A Helical Minibinder on a Basic Face of Ribonuclease H

The target is ribonuclease H from the bacterium Microscilla, possibly one domain of a longer protein; enzymes of this family cut the RNA strand of RNA-DNA hybrids. All structures and outcomes here are computed, not measured, and real binding may differ.

Target sequence, MILTIYTDGACHPPSQTGAWAALIFAANNEEDTLLQGIVTHTTHQRMELTAAIEALYYAEKKAMPLSTVALYTDSQYVADLPTRRKKIVQGNFITKKGNLRQNTDLLQVFFGLLDRVEVELYKVKAHQKQGDLPNHNRRVDKWVRKVLREHLRS

The binder is a 78-residue helical minibinder.

Starting binder sequence, MSEELKKYKKNYEELKKYVKKIGDKELKELLKEFKKAVEKYEKGKISLDKLHNASERILNFVNDDYGEKDFVEFLRSQ

The site on the target is rich in positive charge. Arg84 and Lys87 lie on a helix with Gln76, Tyr77 and Asp80; Lys96, Lys97, Arg101 and Lys125 are in loops, and Lys123 is in a strand. The binder meets them mostly through its third helix, which carries Asp49, Asn53, Glu56, Arg57, Phe61, Asp64, Asp65 and Tyr66. Asp24, in a loop, Glu26, on helix 2, and Asp70, on helix 4, add further acidic contacts. This starting design was the first baseline.

One variant combined D24S, in a binder loop, with Y66F, on helix 3. The pair was strongly disfavored by the calculation, and the baseline stayed. Asp24 had formed a salt bridge with target Lys96, while Tyr66 had lain against Lys96 and Lys97. The model no longer placed the binder dependably, so no new contacts can be read. Serine's lack of charge may have contributed, but the two mutations cannot be separated.

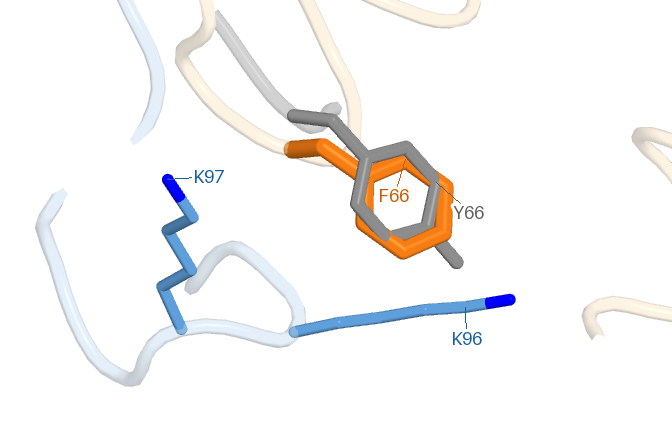
Y66F on the binder, with target residues Lys96 and Lys97; the old side chain is gray, the new one orange and the target blue. Only one of the repeated predictions is pictured each time, with dashes for its possible hydrogen bonds; the text goes by what most predictions agree on, which may be fewer bonds.

N60D placed a negative charge on helix 3, where Asn60 had only grazed target Gln45, Gln76 and Tyr77. It was predicted to bind more weakly, and was not kept. Asp60 gained a hydrogen bond to Gln45, and binder Glu68 a salt bridge with Lys97. However, Asn53, Arg57 and Phe61 lost packing against Lys123, Asp80 and Arg84 respectively, which probably outweighed the gains.

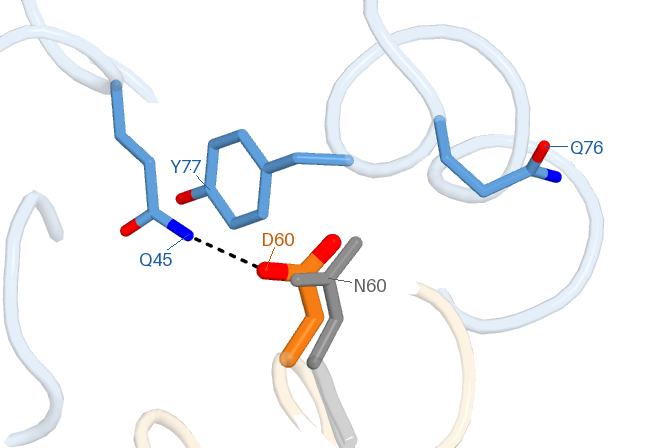
N60D on the binder, with target residues Gln45, Gln76 and Tyr77.

D49A shortened an acidic side chain on helix 3. The calculation disfavored it, leaving the baseline unchanged. Asp49 had packed against target Lys125; Ala49 hardly reached it. Binder Asp64 also lost its salt bridge with Arg101, and Asn53 its packing on Lys123. Removing a negative charge beside a lysine is a likely reason for the decline.

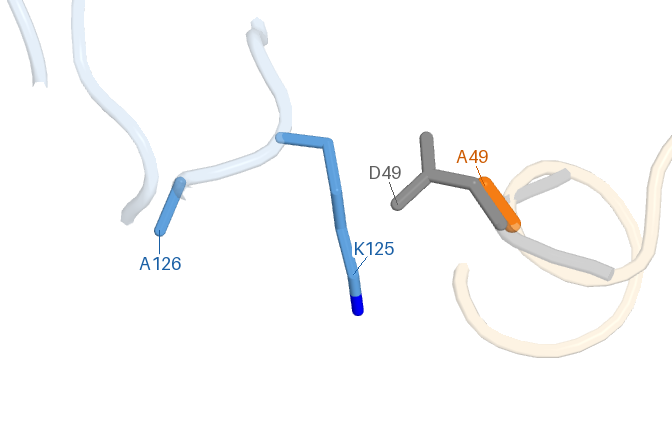
D49A on the binder, with target residues Lys125 and Ala126.

R57I replaced a charged side chain on helix 3 with a greasy one, and was predicted to impair binding. The baseline was retained. Arg57 had packed on target Gln76 and Asp80 and formed a salt bridge with Asp80; Ile57 kept only the Gln76 contact. Several new contacts appeared elsewhere, including a hydrogen bond from Asp49 to the backbone of Ala126, but isoleucine cannot replace the lost ion pair, which may explain the result.

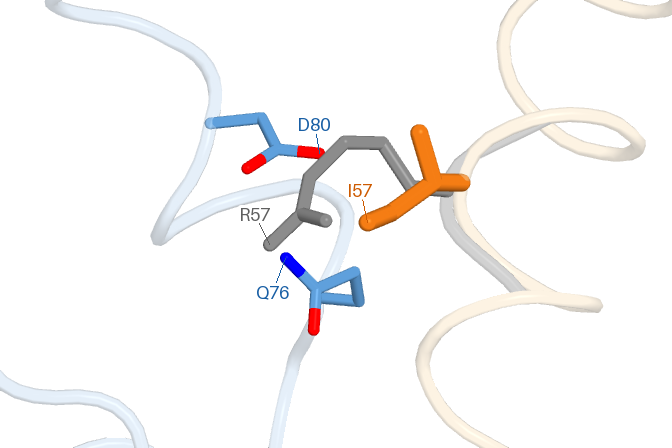
R57I on the binder, with target residues Gln76 and Asp80.

E26I made a similar exchange on helix 2, this time removing a negative charge. It was predicted to bind much more weakly, and the mutation was dropped. Glu26 had packed on target Lys87 and paired with its charge. With isoleucine, the binder's placement became too uncertain to describe contacts. A neutral, greasy side chain is probably a poor partner for this lysine.

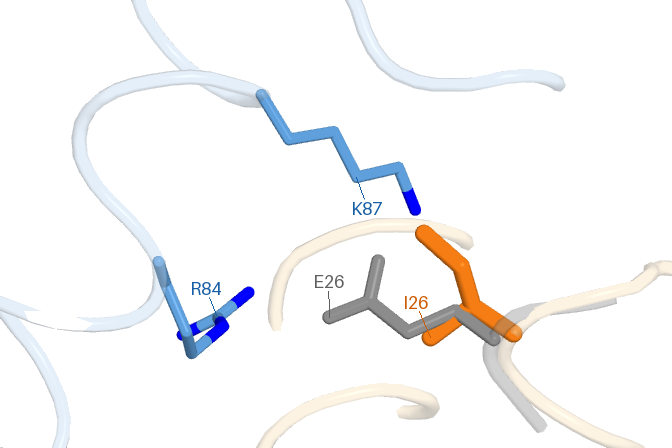
E26I on the binder, with target residues Arg84 and Lys87.

V62A trimmed a helix 3 side chain that had no steady contact with the target. This variant was favored by the calculation and became the new baseline. Ala62 made no steady contact either, but its neighbors shifted: Asp49 gained a hydrogen bond to the backbone of Ala126, and Asp64 gained one to Gln45 along with packing on Tyr77. In exchange, Asp64 lost its salt bridge with Arg101 and Phe61 its packing on Lys87. The smaller side chain may have let the helix settle differently, though the contacts do not prove it.

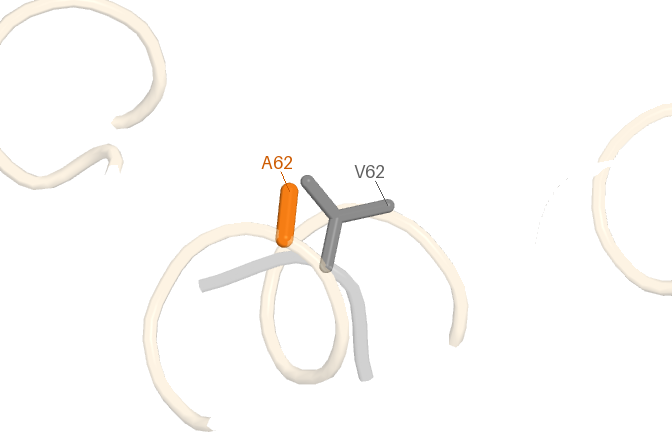
V62A on the binder, with no target residue close enough to be drawn.

With V62A in place, D24N and E26A were introduced together, neutralizing two acidic positions. The pair was strongly disfavored, so neither was carried forward. Asp24 had been paired with target Lys96 and Glu26 with Lys87. The binder's position was no longer predicted with confidence. Loss of negative charge opposite two lysines is a reasonable explanation for the pair, but not for either mutation alone.

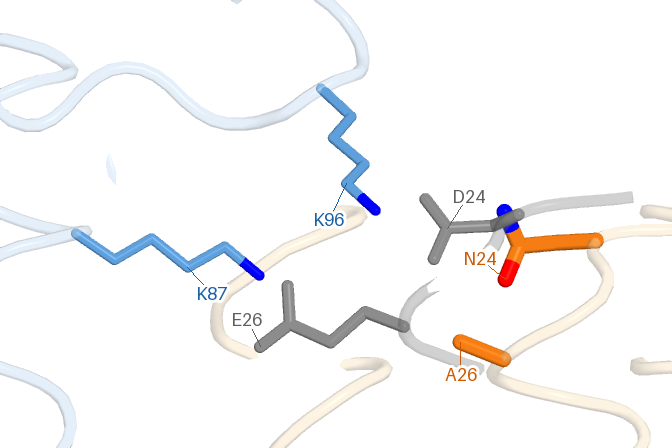
D24N and E26A on the binder, with target residues Lys87 and Lys96.

D24K and D64Y were also tried together, one reversing a charge in the loop and the other placing an aromatic ring on helix 3. They were predicted to impair binding severely, and the baseline held. Asp24 had paired with target Lys96; Asp64 had formed a salt bridge with Arg84, a hydrogen bond to Gln45 and packing on Tyr77. No reliable arrangement replaced these. Lysine facing lysine would be expected to repel, but the share due to D64Y is unknown.

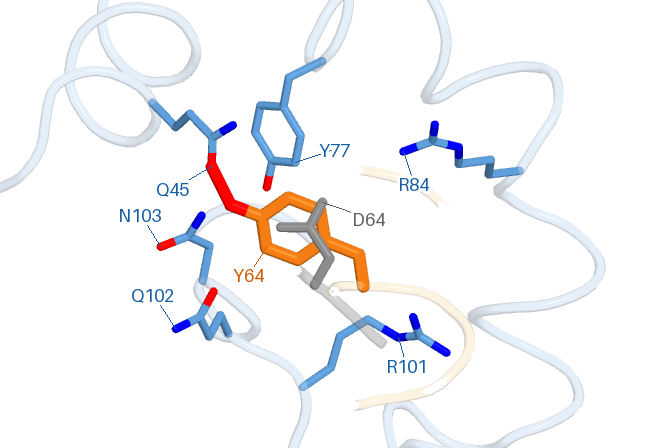
D64Y on the binder, with target residues Gln45, Tyr77, Arg84, Arg101, Gln102 and Asn103.

R57K kept the positive charge at position 57 of helix 3. Even so, it was predicted to bind more weakly and was not adopted. Lys57 retained both the packing on target Gln76 and the salt bridge with Asp80, so the listed contacts do not explain the loss.

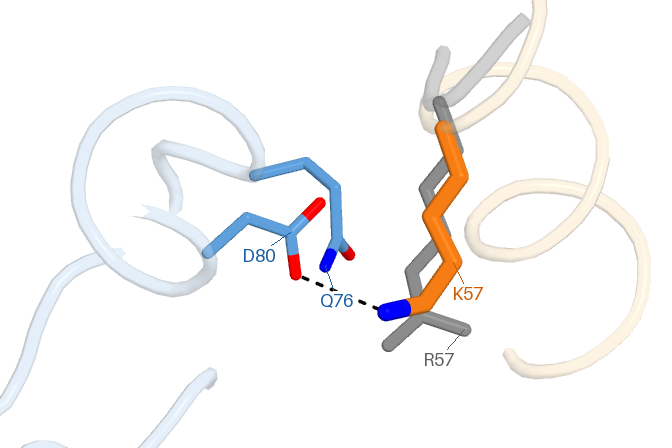
R57K on the binder, with target residues Gln76 and Asp80.

F61S exchanged an aromatic side chain on helix 3 for a small polar one. The calculation put it about level with the baseline, which was kept. In this baseline Phe61 only brushed target Arg84 and Lys96, and Ser61 only brushed Arg84, so little was given up directly. Around it, Asp64 regained its salt bridge with Arg101 but lost its contacts with Gln45 and Tyr77, a mixed exchange consistent with no clear change.

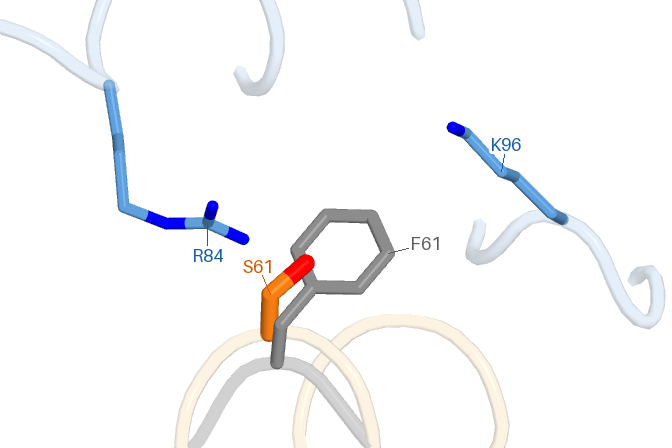
F61S on the binder, with target residues Arg84 and Lys96.

D65E lengthened an acidic side chain on helix 3 without changing its charge. It was predicted to bind more tightly and joined V62A in the baseline. Asp65 had formed salt bridges with target Arg84 and Arg101. Glu65 kept both and added packing on Lys96 and a hydrogen bond to that residue's backbone. Its extra length probably allowed this wider reach, although Tyr66 lost its packing on Lys97.

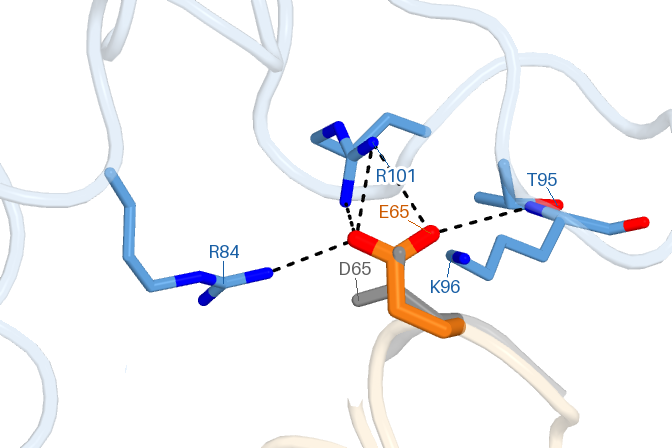
D65E on the binder, with target residues Arg84, Thr95, Lys96 and Arg101.

E14D, on helix 1, and E26D, on helix 2, each shortened an acidic side chain. Together they were predicted to improve binding, and both entered the baseline. Residue 14 had no steady target contact before or after. Asp26 kept the salt bridges that Glu26 had made with target Lys87 and Lys96, but packed only on Lys96. Phe61 gained packing on Arg84, and Asp64 on Arg84 and Arg101, while Arg57 lost its salt bridge with Asp80. Preserved charge at position 26 fits the result, but the gain cannot be assigned to either mutation.

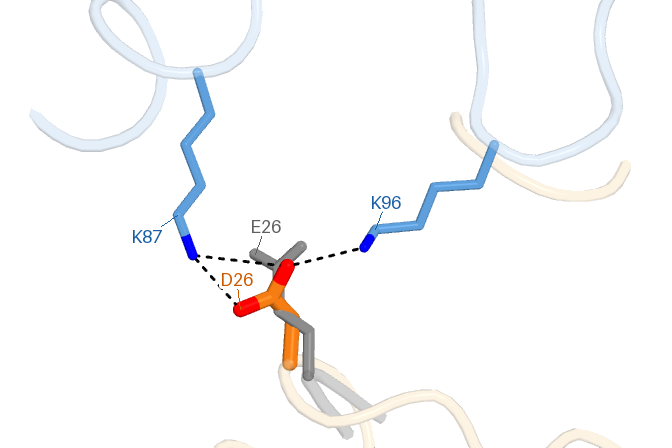
E26D on the binder, with target residues Lys87 and Lys96.

F61N and E65I changed two helix 3 positions at once. The combination was strongly disfavored, and the baseline stood. Phe61 had packed on target Arg84 and Lys96; Glu65 had paired with Arg84 and Arg101 and bonded to the backbone of Lys96. The model offered no trustworthy replacement contacts. Isoleucine cannot form those salt bridges, a plausible part of the loss, but the effect of F61N remains unresolved.

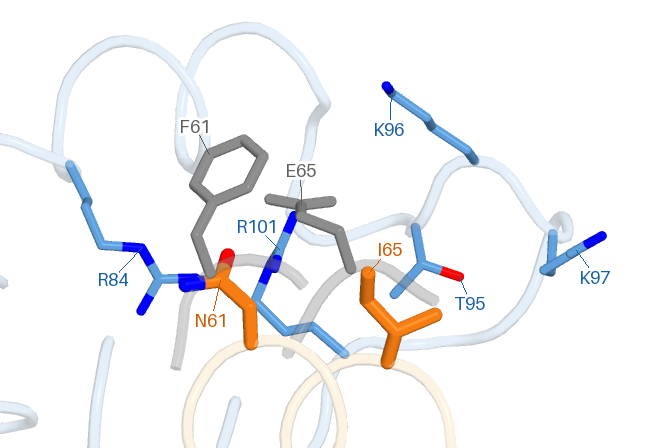
F61N and E65I on the binder, with target residues Arg84, Thr95, Lys96, Lys97 and Arg101.

K45E reversed a charge in a binder loop. It was predicted to leave binding essentially unchanged, and was not carried forward. Neither Lys45 nor Glu45 had a steady target contact, which fits the small effect.

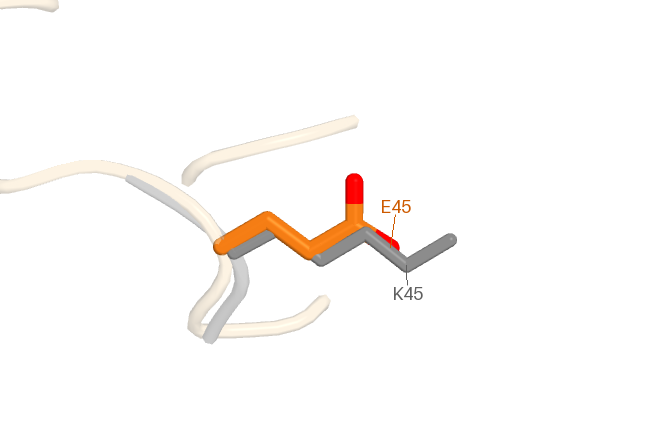
K45E on the binder, with no target residue close enough to be drawn.

F61R and E65D were combined on helix 3, the second undoing the earlier D65E. The calculation strongly disfavored the pair, so Phe61 and Glu65 remained. Arg61 still packed on target Arg84 but brought a like charge close to it, a probable source of repulsion. Asp65 kept salt bridges with Arg84 and Arg101 and gained one with Lys96, but lost the hydrogen bond that Glu65 had made to the Lys96 backbone. The two effects cannot be separated here.

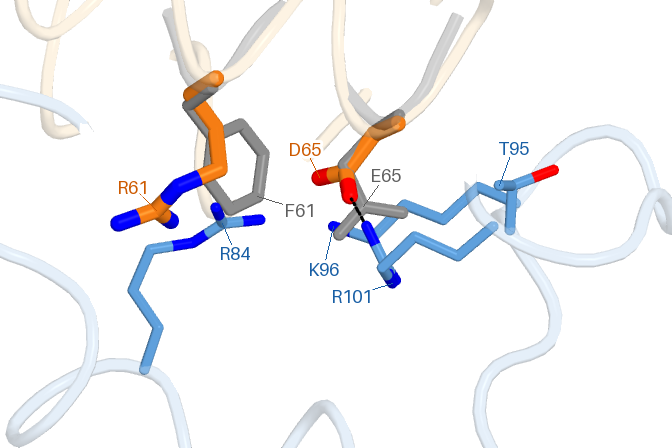
F61R and E65D on the binder, with target residues Arg84, Thr95, Lys96 and Arg101.

N11Q lengthened a polar side chain on helix 1. Its predicted binding was about equal to the baseline's, and the mutation was not kept. Neither Asn11 nor Gln11 touched the target steadily, in line with the absence of a clear effect.

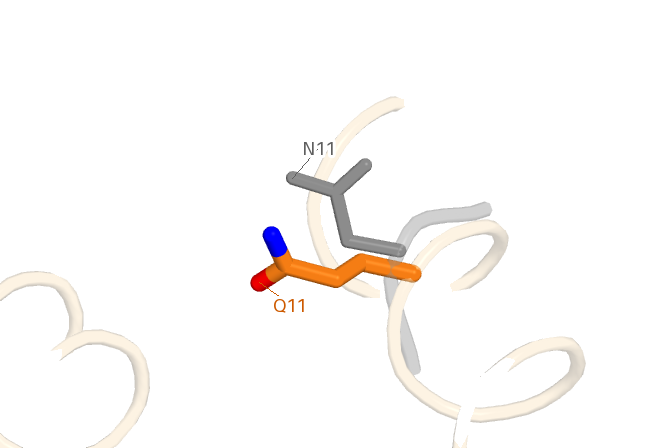
N11Q on the binder, with no target residue close enough to be drawn.

D26W, on helix 2, was paired with N60M, on helix 3. Together they were predicted to bind far more weakly, and the baseline was unchanged. Asp26 had paired with target Lys87 and Lys96, whereas Trp26 made no steady contact. Met60 did pack on Tyr77 and Asp80, but Asp24 lost its salt bridge with Lys96 and Asn53 its hydrogen bond to Lys123. The missing acid at position 26 probably contributed, though N60M was not tested alone.

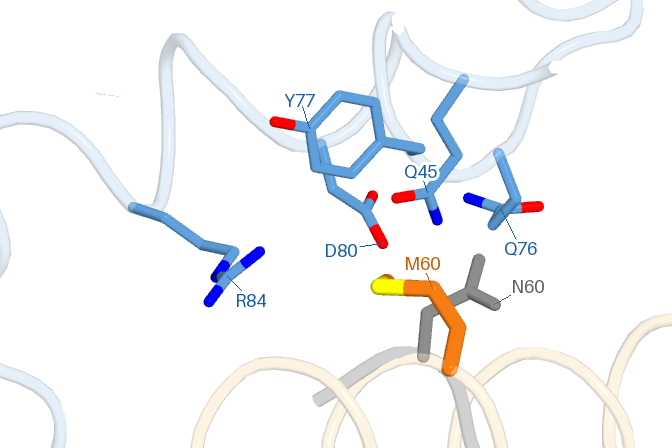
N60M on the binder, with target residues Gln45, Gln76, Tyr77, Asp80 and Arg84.

The best design overall was therefore the baseline carrying V62A, D65E, E14D and E26D. It was predicted to bind much more tightly than the starting design, with a confidently modelled interface.

Final binder sequence, MSEELKKYKKNYEDLKKYVKKIGDKDLKELLKEFKKAVEKYEKGKISLDKLHNASERILNFANDEYGEKDFVEFLRSQ

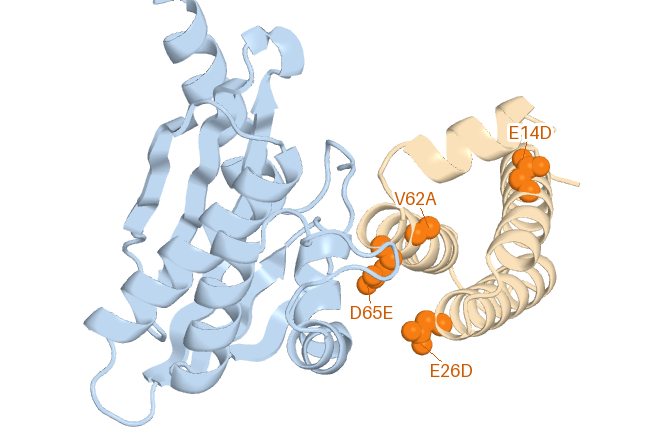
The whole final complex, with the target pale blue, the binder pale orange and the side chains that differ from the start shown as orange spheres.

The predictions favor a binder that presents acidic side chains to this basic surface. At position 26, aspartate and glutamate were both compatible with good designs, while isoleucine alone was strongly disfavored, and alanine and tryptophan failed in pairs. Position 65 favored glutamate over aspartate, the longer acid reaching more of Lys96. Asp49 was preferred to alanine beside Lys125. Asp24 and Asp64 face Lys96 and the Arg84 and Arg101 pair in the final model; replacing them coincided with large losses, but only alongside other mutations.

Elsewhere the needs differ. Position 57, near Gln76 and Asp80, favored arginine over both lysine and isoleucine, so positive charge alone was not enough. Asparagine was better than aspartate at position 60. Position 61 tolerated serine in an earlier baseline, while asparagine and arginine appeared only in failed pairs; a positive charge there risks repulsion from Arg84. Tyr66 lies against Lys96, but its hydroxyl was never tested in isolation. Asn53 and Glu56, which meet Lys123 and Gln76, were never varied, so their importance is inferred from contacts only.

Residues away from the target can still matter: V62A helped without touching it, while K45E and N11Q changed little. Above all, the predictions advise against giving up acidic groups that face the target's lysines and arginines, or placing positive charge there.